The target is a DUF4242 domain-containing protein from Sphingobacteriaceae.

Target sequence: MENFPELNDSQVVLLRADVNTGHILDEEFNLAINEHQKVFTLFDAAEAALLFAKEILSKNPKVECVIYKKGRTMLYHITPENVHL

Starting antibody Fv, with heavy (H:) and light (L:) chains each numbered sequentially: VH: EVQLQESGPSLVKPSQTLSLTCSVTGDSVAFSRWSWIRKFPGNKLEYMGYIGVGGTTKYHPSLKSRISITRDTSKNQHYLQLSSVTTEDTATYYCANELGDYWGEGTLVTVSA VL: DIVLTQSPATLSVTPGDSVSLSCRASQSVEKYFHWYQQKSHESPRLLIKYASTRESGIPSRFSGSGSGTDFTLSINSVETEDFGMYFCQQFKTSPTTFGGGTKLEIK

The two are predicted to dock like this:
């Protein structure tokens, strides 16, 4: 799996996983089995990442997303059960 | 490079709680699914369960009343607790990453009076 | 739970022989399937991921095939270091399950 990117104070990253198996997915929603697969999607702001996560789940209801800020801290965990909130 | 190491007691008495730690280096516990697997005498493997990226857990149905998998992202560790152990829980316990390409060395836990 | 049935339970072979190990799933797991090797006193070693993709560092004499319910691990020209246990694993449906193993031993 690729390395967690260096973030400034406003940037966040989004990570995808299969909600049923917990496996990490790349940006094309394939199982991440090789180091060269891109799994982190960078955003300049958390609001943009949240909107993107909701769009992902609207089209891929078997996916969950986690959004991290600088320091590898989880800000949001977006699942099929909480995506409406 | 990812490295995993199990730690904890090697001997546990029946009815007690088995508690193990998996220490991870080379990757963050927060960004992956982390698993516990055990190998019984006789070479049978049992997948015990996992903790996922968002902290969601899933457990083998035969264990779900007795098992807890947790993590501490600041220490880069994840943990196994198995309550009410019997001699049938004697096994070598492994932690592993999502793909199963990195495993700890394993730790033998014997449950005996 | 998805049951994985490995056969045979034991294979006795001479170095240089070619062998195939079978794993059958009780329902389709598509390609969400791995093969592992485990030698005495060692941790499991991932050989074949996603049914047919060889893990980095695994010799080319190992190959995997199949999808759905029937999977095969092939070892072309067994070497002395190949003796040990072989396990299959499915990860399509929680809980993840393992097969009972095939022991590869020297004849």
């Amino acid at each position: 799996m690729e390395n967690f990117p260096e973030l400034n104070d406003s940037q966040v990253v989004l990570l995808r996983a299969d909600v049923n198996t917990g496996h990490i997915l790349d940006e094309e929603f394939n199982l991440a089995i090789n180091e060269h697969q891109k799994v982190f999607t960078l955003f300049d702001a958390a609001e943009a990442a949240l909107l993107f996560a909701k769009e992902i789940l609207s089209k891929n209801p078997k996916v969950e997303c986690v959004i991290y800020k600088k320091g590898r801290t989880m800000l949001y965990h977006i699942t099929p059960e909480n995506v409406h909130l | 490079e990812v490295q995993l190491q199990e730690s904890g007691p090697s001997l546990v008495k029946p009815s007690q709680t088995l508690s193990l730690t998996c220490s991870v280096t080379g990757d963050s516990v927060a960004f992956s699914r982390w698993s516990w697997i055990r190998k019984f005498p006789g070479n049978k493997l049992e997948y015990m369960g996992y903790i996922g990226v968002g902290g969601t857990t899933k457990y083998h149905p035969s264990l779900k009343s007795r098992i807890s998998i947790t993590r501490d992202t600041s220490k880069n560790q994840h943990y196994l607790q198995l309550s009410s152990v019997t001699t049938e829980d004697t096994a070598t316990y492994y932690c592993a990453n999502e793909l199963g390409d990195y495993w700890g060395e394993g730790t033998l836990v014997t449950v005996s009076a | 739970d998805i049951v994985l049935t490995q056969s045979p339970a034991t294979l006795s072979v001479t170095p240089g022989d070619s062998v195939s190990l079978s794993c059958r799933a009780s329902q389709s797991v598509e390609k969400y399937f791995h093969w592992y090797q485990q030698k005495s006193h060692e941790s499991p070693r991932l050989l074949i991921k996603y049914a047919s993709t060889r893990e980095s560092g695994i010799p080319s004499r190992f190959s995997g095939s199949g999808s759905g319910t029937d999977f095969t691990l092939s070892i072309n020209s067994v070497e002395t270091e190949d003796f040990g246990m072989y396990f299959c694993q499915q990860f399509k449906t929680s809980p993840t399950t393992f097969g009972g193993g095939t022991k590869l031993e020297i004849k």

All structures and binding effects described here are computed predictions rather than measurements.

## L:Y32P

Problem: Does L:Y32P improve predicted binding, or is it a liability?

Solution: It's a liability. L:Tyr32 rests against target Leu31, and with proline the complex cannot be modelled reliably. Proline removes the aromatic ring and constrains the backbone, so it may distort CDR-L1. The starting design remains the template, the best design so far.

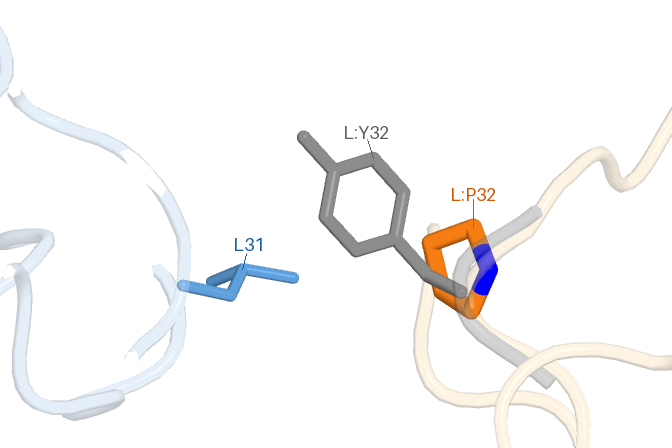
L:Y32P beside target Leu31, with the old side chain gray, the new one orange and the target blue. Throughout, dashed lines are the polar contacts of just the one model drawn; the text goes by what most predictions agree on, which may be fewer bonds.

## L:Y50F

Problem: Is the L:Y50F variant predicted to be a poorer binder than the template?

Solution: No, an equivalent binder. Phenylalanine covers target Leu31 and Ile33 as tyrosine does, suggesting that the hydroxyl is dispensable. Nearby, L:Phe91 loses contact with target Leu31 at no evident cost. The template keeps tyrosine.

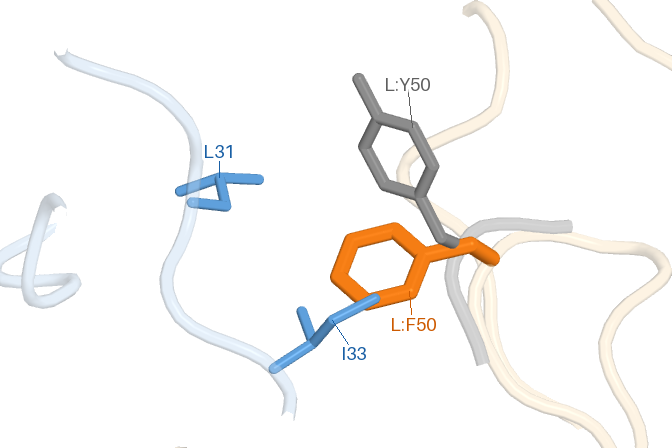
L:Y50F with target Leu31 and Ile33.

## H:F31W

Problem: What does H:F31W do to the binder's predicted affinity?

Solution: Nothing meaningful; it holds steady. H:Phe31, in CDR-H1, sits among target Phe4, Phe40, Tyr68 and Arg72. Tryptophan keeps these neighbors and also reaches target Leu15, so this largely aromatic patch seems to accept a bigger ring without rewarding it. The mutation is not kept.

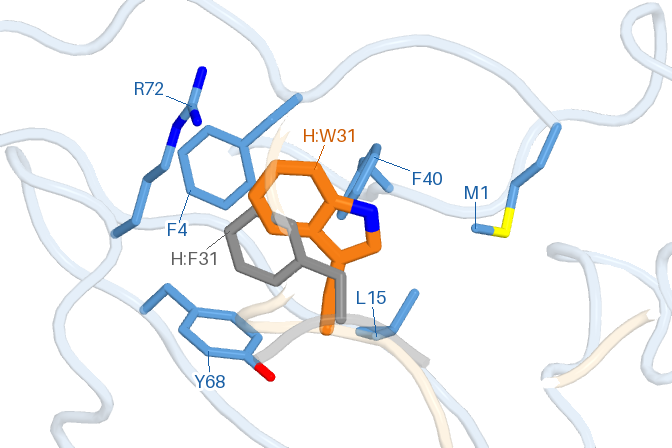
H:F31W among target Phe4, Leu15, Phe40, Tyr68 and Arg72.

## H:E98D

Problem: In the computational model, does H:E98D tighten or loosen the complex?

Solution: It tightens the complex. H:Glu98, in CDR-H3, hydrogen-bonds to target His23 and the backbone of target Ile24. Aspartate preserves that bonding and still leans on the histidine, though no longer on the isoleucine. The shorter side chain may hold the same acidic group in place with less flexibility to give up. This variant becomes the template.

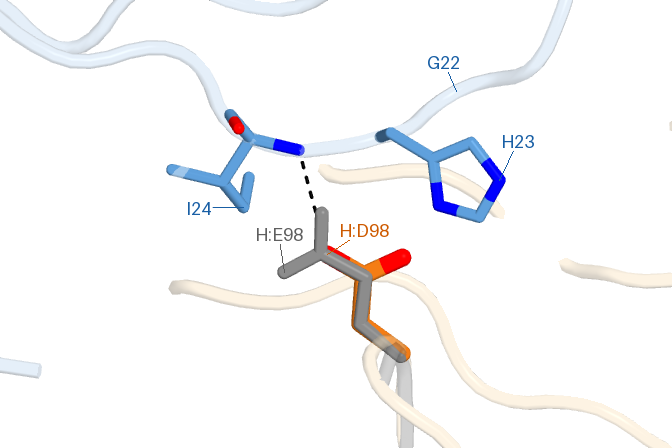
H:E98D beside target Gly22, His23 and Ile24.

## H:Y50I

Problem: I need a binder at least as good as the template. Is the H:Y50I variant expected to clear that bar?

Solution: No, it falls far short. H:Tyr50, in CDR-H2, lies against target Thr21 and Gly22, while the isoleucine variant has no dependable placement on the target. A flat ring probably fits the backbone exposed at a glycine better than a short, branched side chain does. Tyrosine stays.

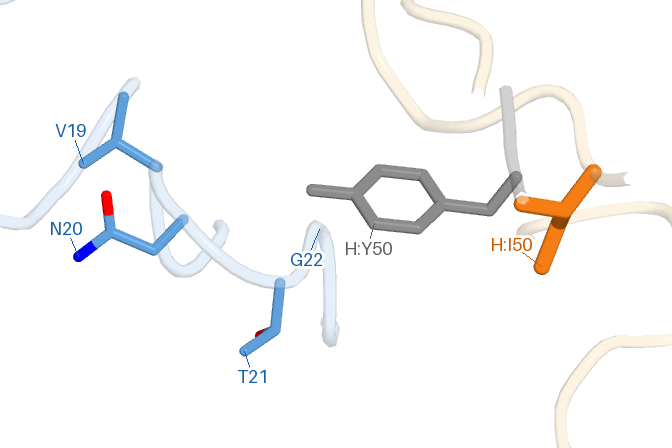
H:Y50I facing target Val19, Asn20, Thr21 and Gly22.

## H:F31L

Problem: Does H:F31L improve predicted binding, or is it a liability?

Solution: It improves it greatly. Leucine retains target Phe4, Tyr68 and Arg72 as neighbors but lets go of target Phe40. Elsewhere, H:Arg33 settles against target His23, and L:Tyr32 parts from target Leu31. These contacts hardly explain so large a gain, though a smaller hydrophobic residue may let the loop seat more comfortably. H:F31L joins the template.

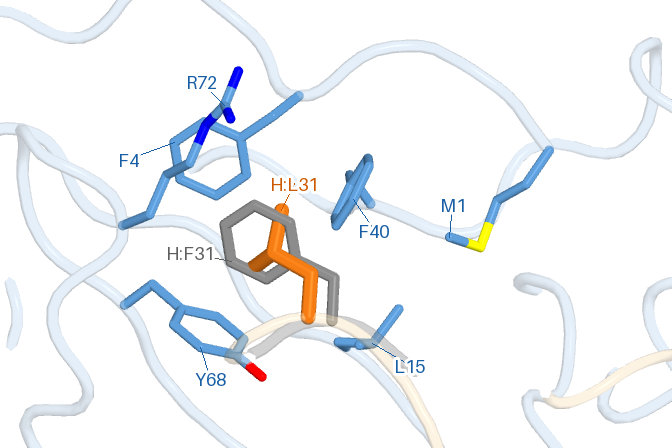
H:F31L among target Phe4, Phe40, Tyr68 and Arg72.

## H:S32N and H:R33K

Problem: Is the variant with H:S32N and H:R33K predicted to be a poorer binder than the template?

Solution: No, it is a better one. H:Ser32 has no lasting contact with the target, whereas asparagine meets target Ile24. Like the arginine it replaces, H:Lys33 bonds to the backbone of target Thr21 and touches target Gly22, but it exchanges packing against target His23 for a hydrogen bond.

Around these CDR-H1 mutations, H:Leu31 picks up target Phe40, H:Asp98 rests against target His23, and the backbone of L:Phe91 bonds to that histidine. H:Tyr50 loses a hydrogen bond to the backbone of target Thr21. A richer polar network around the histidine could explain the gain, but neither mutation can be credited alone. Both enter the template.

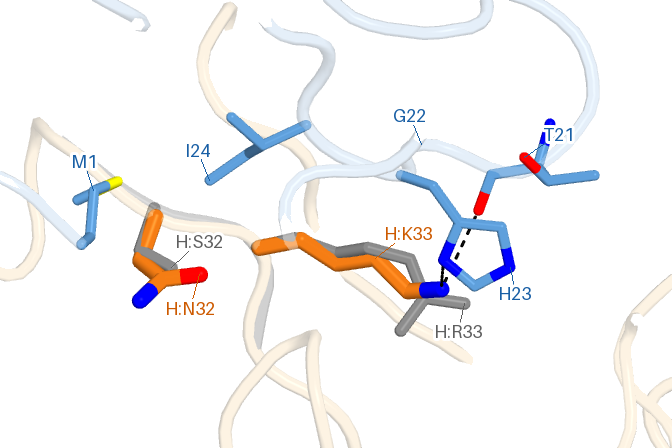
H:S32N and H:R33K with target Thr21, Gly22, His23 and Ile24.

## H:V53Y

Problem: What does H:V53Y do to the computed affinity?

Solution: Lowers it sharply. H:Val53, in CDR-H2, nestles among target Leu15, Ile24 and Val66. With tyrosine, no trustworthy arrangement of the complex emerges. A long ring with a polar tip is probably too much for an aliphatic patch that valine already fills. The template is unchanged.

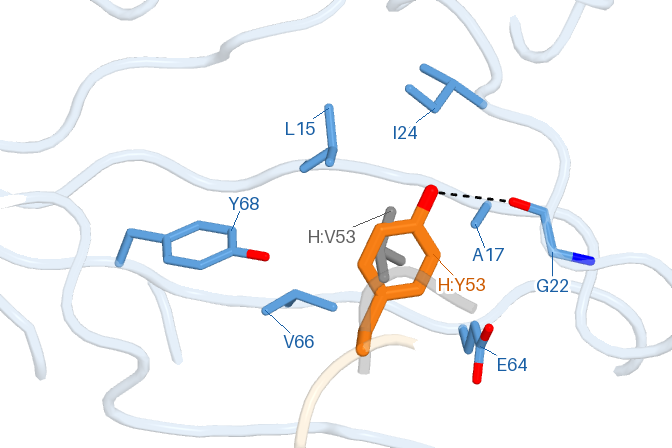
H:V53Y among target Leu15, Ile24, Val66 and Tyr68.

## H:G54F

Problem: In the model, does H:G54F tighten or loosen the complex?

Solution: It loosens the complex severely. The backbone of H:Gly54, in CDR-H2, hydrogen-bonds to target His77, and the phenylalanine variant cannot be positioned with any certainty. Glycine may permit a close approach or a backbone turn that a side chain would disturb. The template keeps glycine.

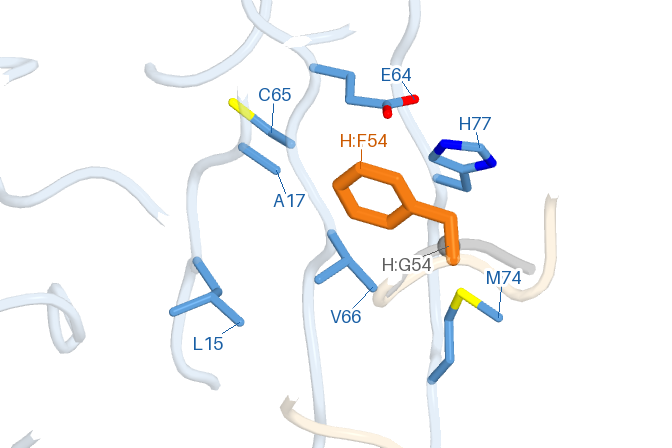
H:G54F near target Glu64, Val66, Met74 and His77.

## H:S28A

Problem: I need predicted binding at least as good as the template's. Does the H:S28A variant clear that bar?

Solution: Yes, it matches it. H:Ser28, in CDR-H1, hydrogen-bonds to target Arg72, which alanine only grazes. Meanwhile, H:Tyr50 regains its bond to the backbone of target Thr21, and H:Asn32 leaves target Ile24. The serine's bond may be worth little, since water can often stand in for such a partner. With no gain, the template stays as it is.

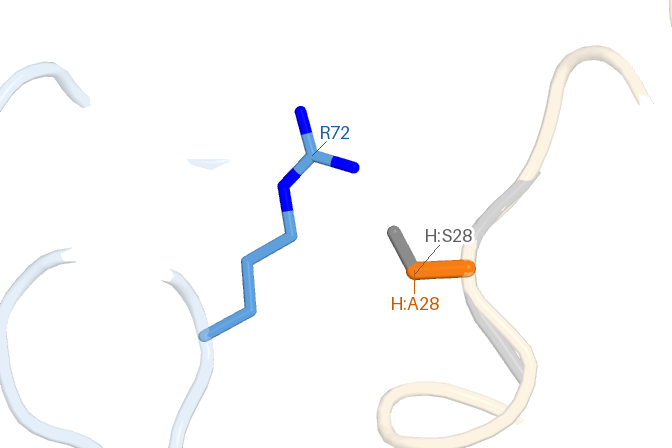
H:S28A beside target Arg72.

## H:L99W

Problem: Does H:L99W improve modelled binding, or is it a liability?

Solution: It's a liability. H:Leu99, in CDR-H3, touches target Ile33. Tryptophan keeps that contact, spreads over target His23, Leu31 and Ala32, and bonds to the alanine's backbone. The added contacts do not explain the loss; perhaps the bulky ring strains the loop or crowds the polar groups around the histidine. Leucine is retained.

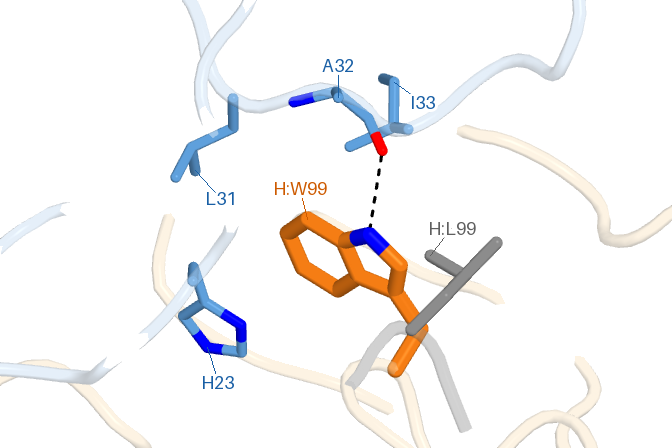
H:L99W with target His23, Leu31, Ala32 and Ile33.

## L:F91R

Problem: Is the L:F91R variant expected to be a poorer binder than the template?

Solution: Yes, a poorer binder. L:Phe91, in CDR-L3, lies against target His23 and Leu31 and bonds to the histidine through its backbone. Arginine keeps only the packing against the histidine, and H:Leu31 also loses target Phe40. A flexible, charged side chain is likely a poor substitute for a ring beside the target's leucine. The mutation is dropped.

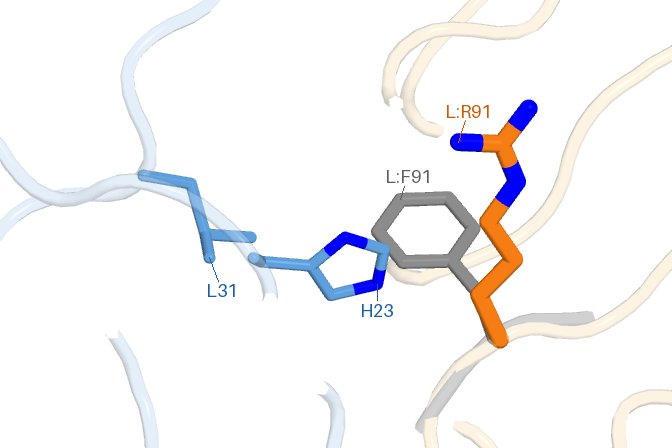
L:F91R with target His23 and Leu31.

## H:D98N

Problem: What does H:D98N do to the predicted affinity?

Solution: Lowers it. Asparagine still hydrogen-bonds to target His23, but loses aspartate's packing there and its bond to the backbone of target Ile24. H:Asn32 also leaves that isoleucine, and L:Phe91 loses its backbone bond to the histidine. Since the size barely changes and glutamate also bonds to the isoleucine's backbone, the carboxylate appears to organize this network. Aspartate stays.

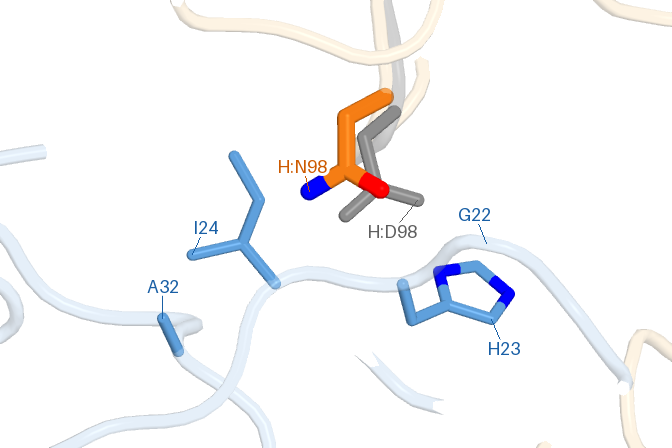
H:D98N beside target Gly22, His23, Ile24 and Ala32.

## H:L31I

Problem: In the computational model, does H:L31I tighten or loosen the complex?

Solution: Neither; the modelled complex is about as tight as before. Isoleucine keeps target Phe4, Tyr68 and Arg72 and trades target Phe40 for Met1. H:Tyr50 gains a bond to the backbone of target Thr21, while H:Ser28 loses its bond to target Arg72. The patch seems indifferent to where an aliphatic side chain of this size branches. The template keeps leucine.

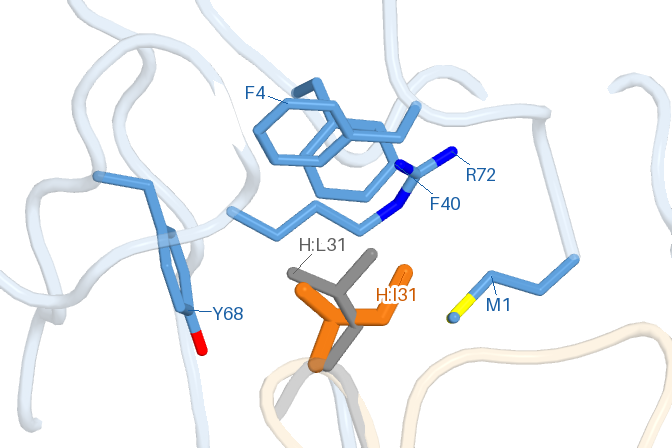
H:L31I among target Met1, Phe4, Phe40, Tyr68 and Arg72.

## H:A30T and L:K92S

Problem: I need a binder at least as good as the template. Is the variant with H:A30T and L:K92S predicted to clear that bar?

Solution: Yes, it matches it. In CDR-H1, H:Thr30 preserves alanine's backbone bond to target Tyr68 and adds a bond to the backbone of target Arg72. In CDR-L3, lysine and serine alike only brush target Thr21. H:Ser28 loses its bond to target Arg72 and H:Asn32 its contact with target Ile24, so gains and losses may cancel. The mutations' separate effects are unknown, and neither is kept.

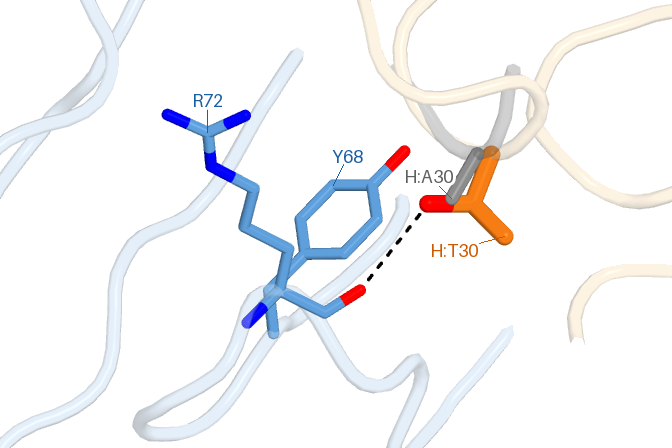
H:A30T beside target Tyr68 and Arg72.

## H:G54N

Problem: Does H:G54N improve predicted binding, or is it a liability?

Solution: It's a serious liability. Asparagine bonds to target Glu64 and leans on target His77, but glycine's backbone bond to that histidine disappears. H:Ser28 also goes from bonding with target Arg72 to simply touching it. Since polar asparagine and nonpolar phenylalanine both fare badly here, the position probably depends on glycine's small size or backbone freedom. The mutation is discarded.

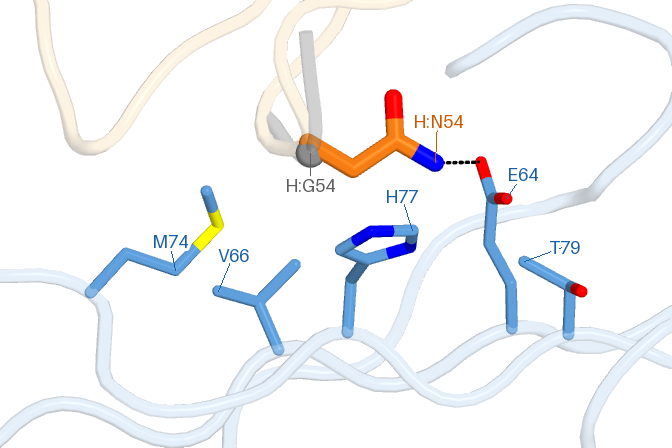
H:G54N near target Glu64, Val66, Met74, His77 and Thr79.

## The resulting design

The best design overall carries H:F31L, H:S32N, H:R33K and H:E98D, with the light chain unchanged. It is predicted to bind far better than the starting design, and its interface is modelled with confidence.

Final sequence: VH: EVQLQESGPSLVKPSQTLSLTCSVTGDSVALNKWSWIRKFPGNKLEYMGYIGVGGTTKYHPSLKSRISITRDTSKNQHYLQLSSVTTEDTATYYCANDLGDYWGEGTLVTVSA VL: DIVLTQSPATLSVTPGDSVSLSCRASQSVEKYFHWYQQKSHESPRLLIKYASTRESGIPSRFSGSGSGTDFTLSINSVETEDFGMYFCQQFKTSPTTFGGGTKLEIK

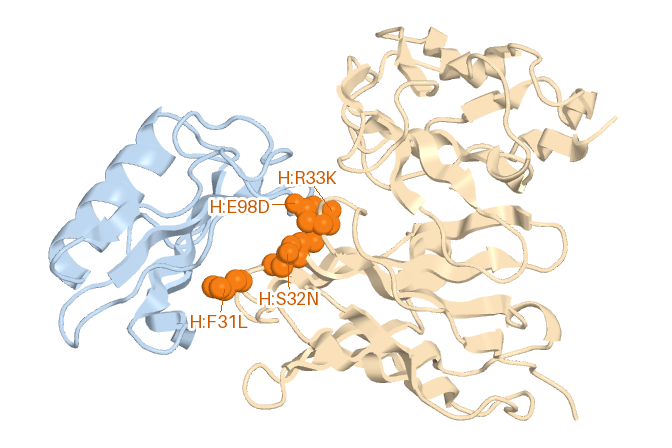
The whole final complex, with the target pale blue, the binder pale orange and the side chains that differ from the start as orange spheres.

## What this target wants

Along the target loop from Thr21 to Ile24, the predictions favor polar partners flanked by aromatic rings. At H:98, aspartate is preferred over both glutamate and asparagine. H:Asn32 and H:Lys33 are favored as a pair, with H:Tyr50 and L:Phe91 supplying the rings.

On the target's hydrophobic surfaces, the predictions favor modest aliphatic side chains: leucine or isoleucine at H:31 against target Phe4 and Tyr68, valine at H:53 against target Leu15, Ile24 and Val66, and leucine at H:99 against target Ile33. They also favor glycine at H:54, whose backbone meets target His77. Tyrosine and phenylalanine serve equally at L:50, and there is room for H:S28A or for H:A30T together with L:K92S.

The predictions argue against large rings at H:53 and H:99, replacing H:Gly54, isoleucine at H:50, arginine at L:91 and proline at L:32. Across this site, they favor a side chain that fits over one that merely touches more of the target.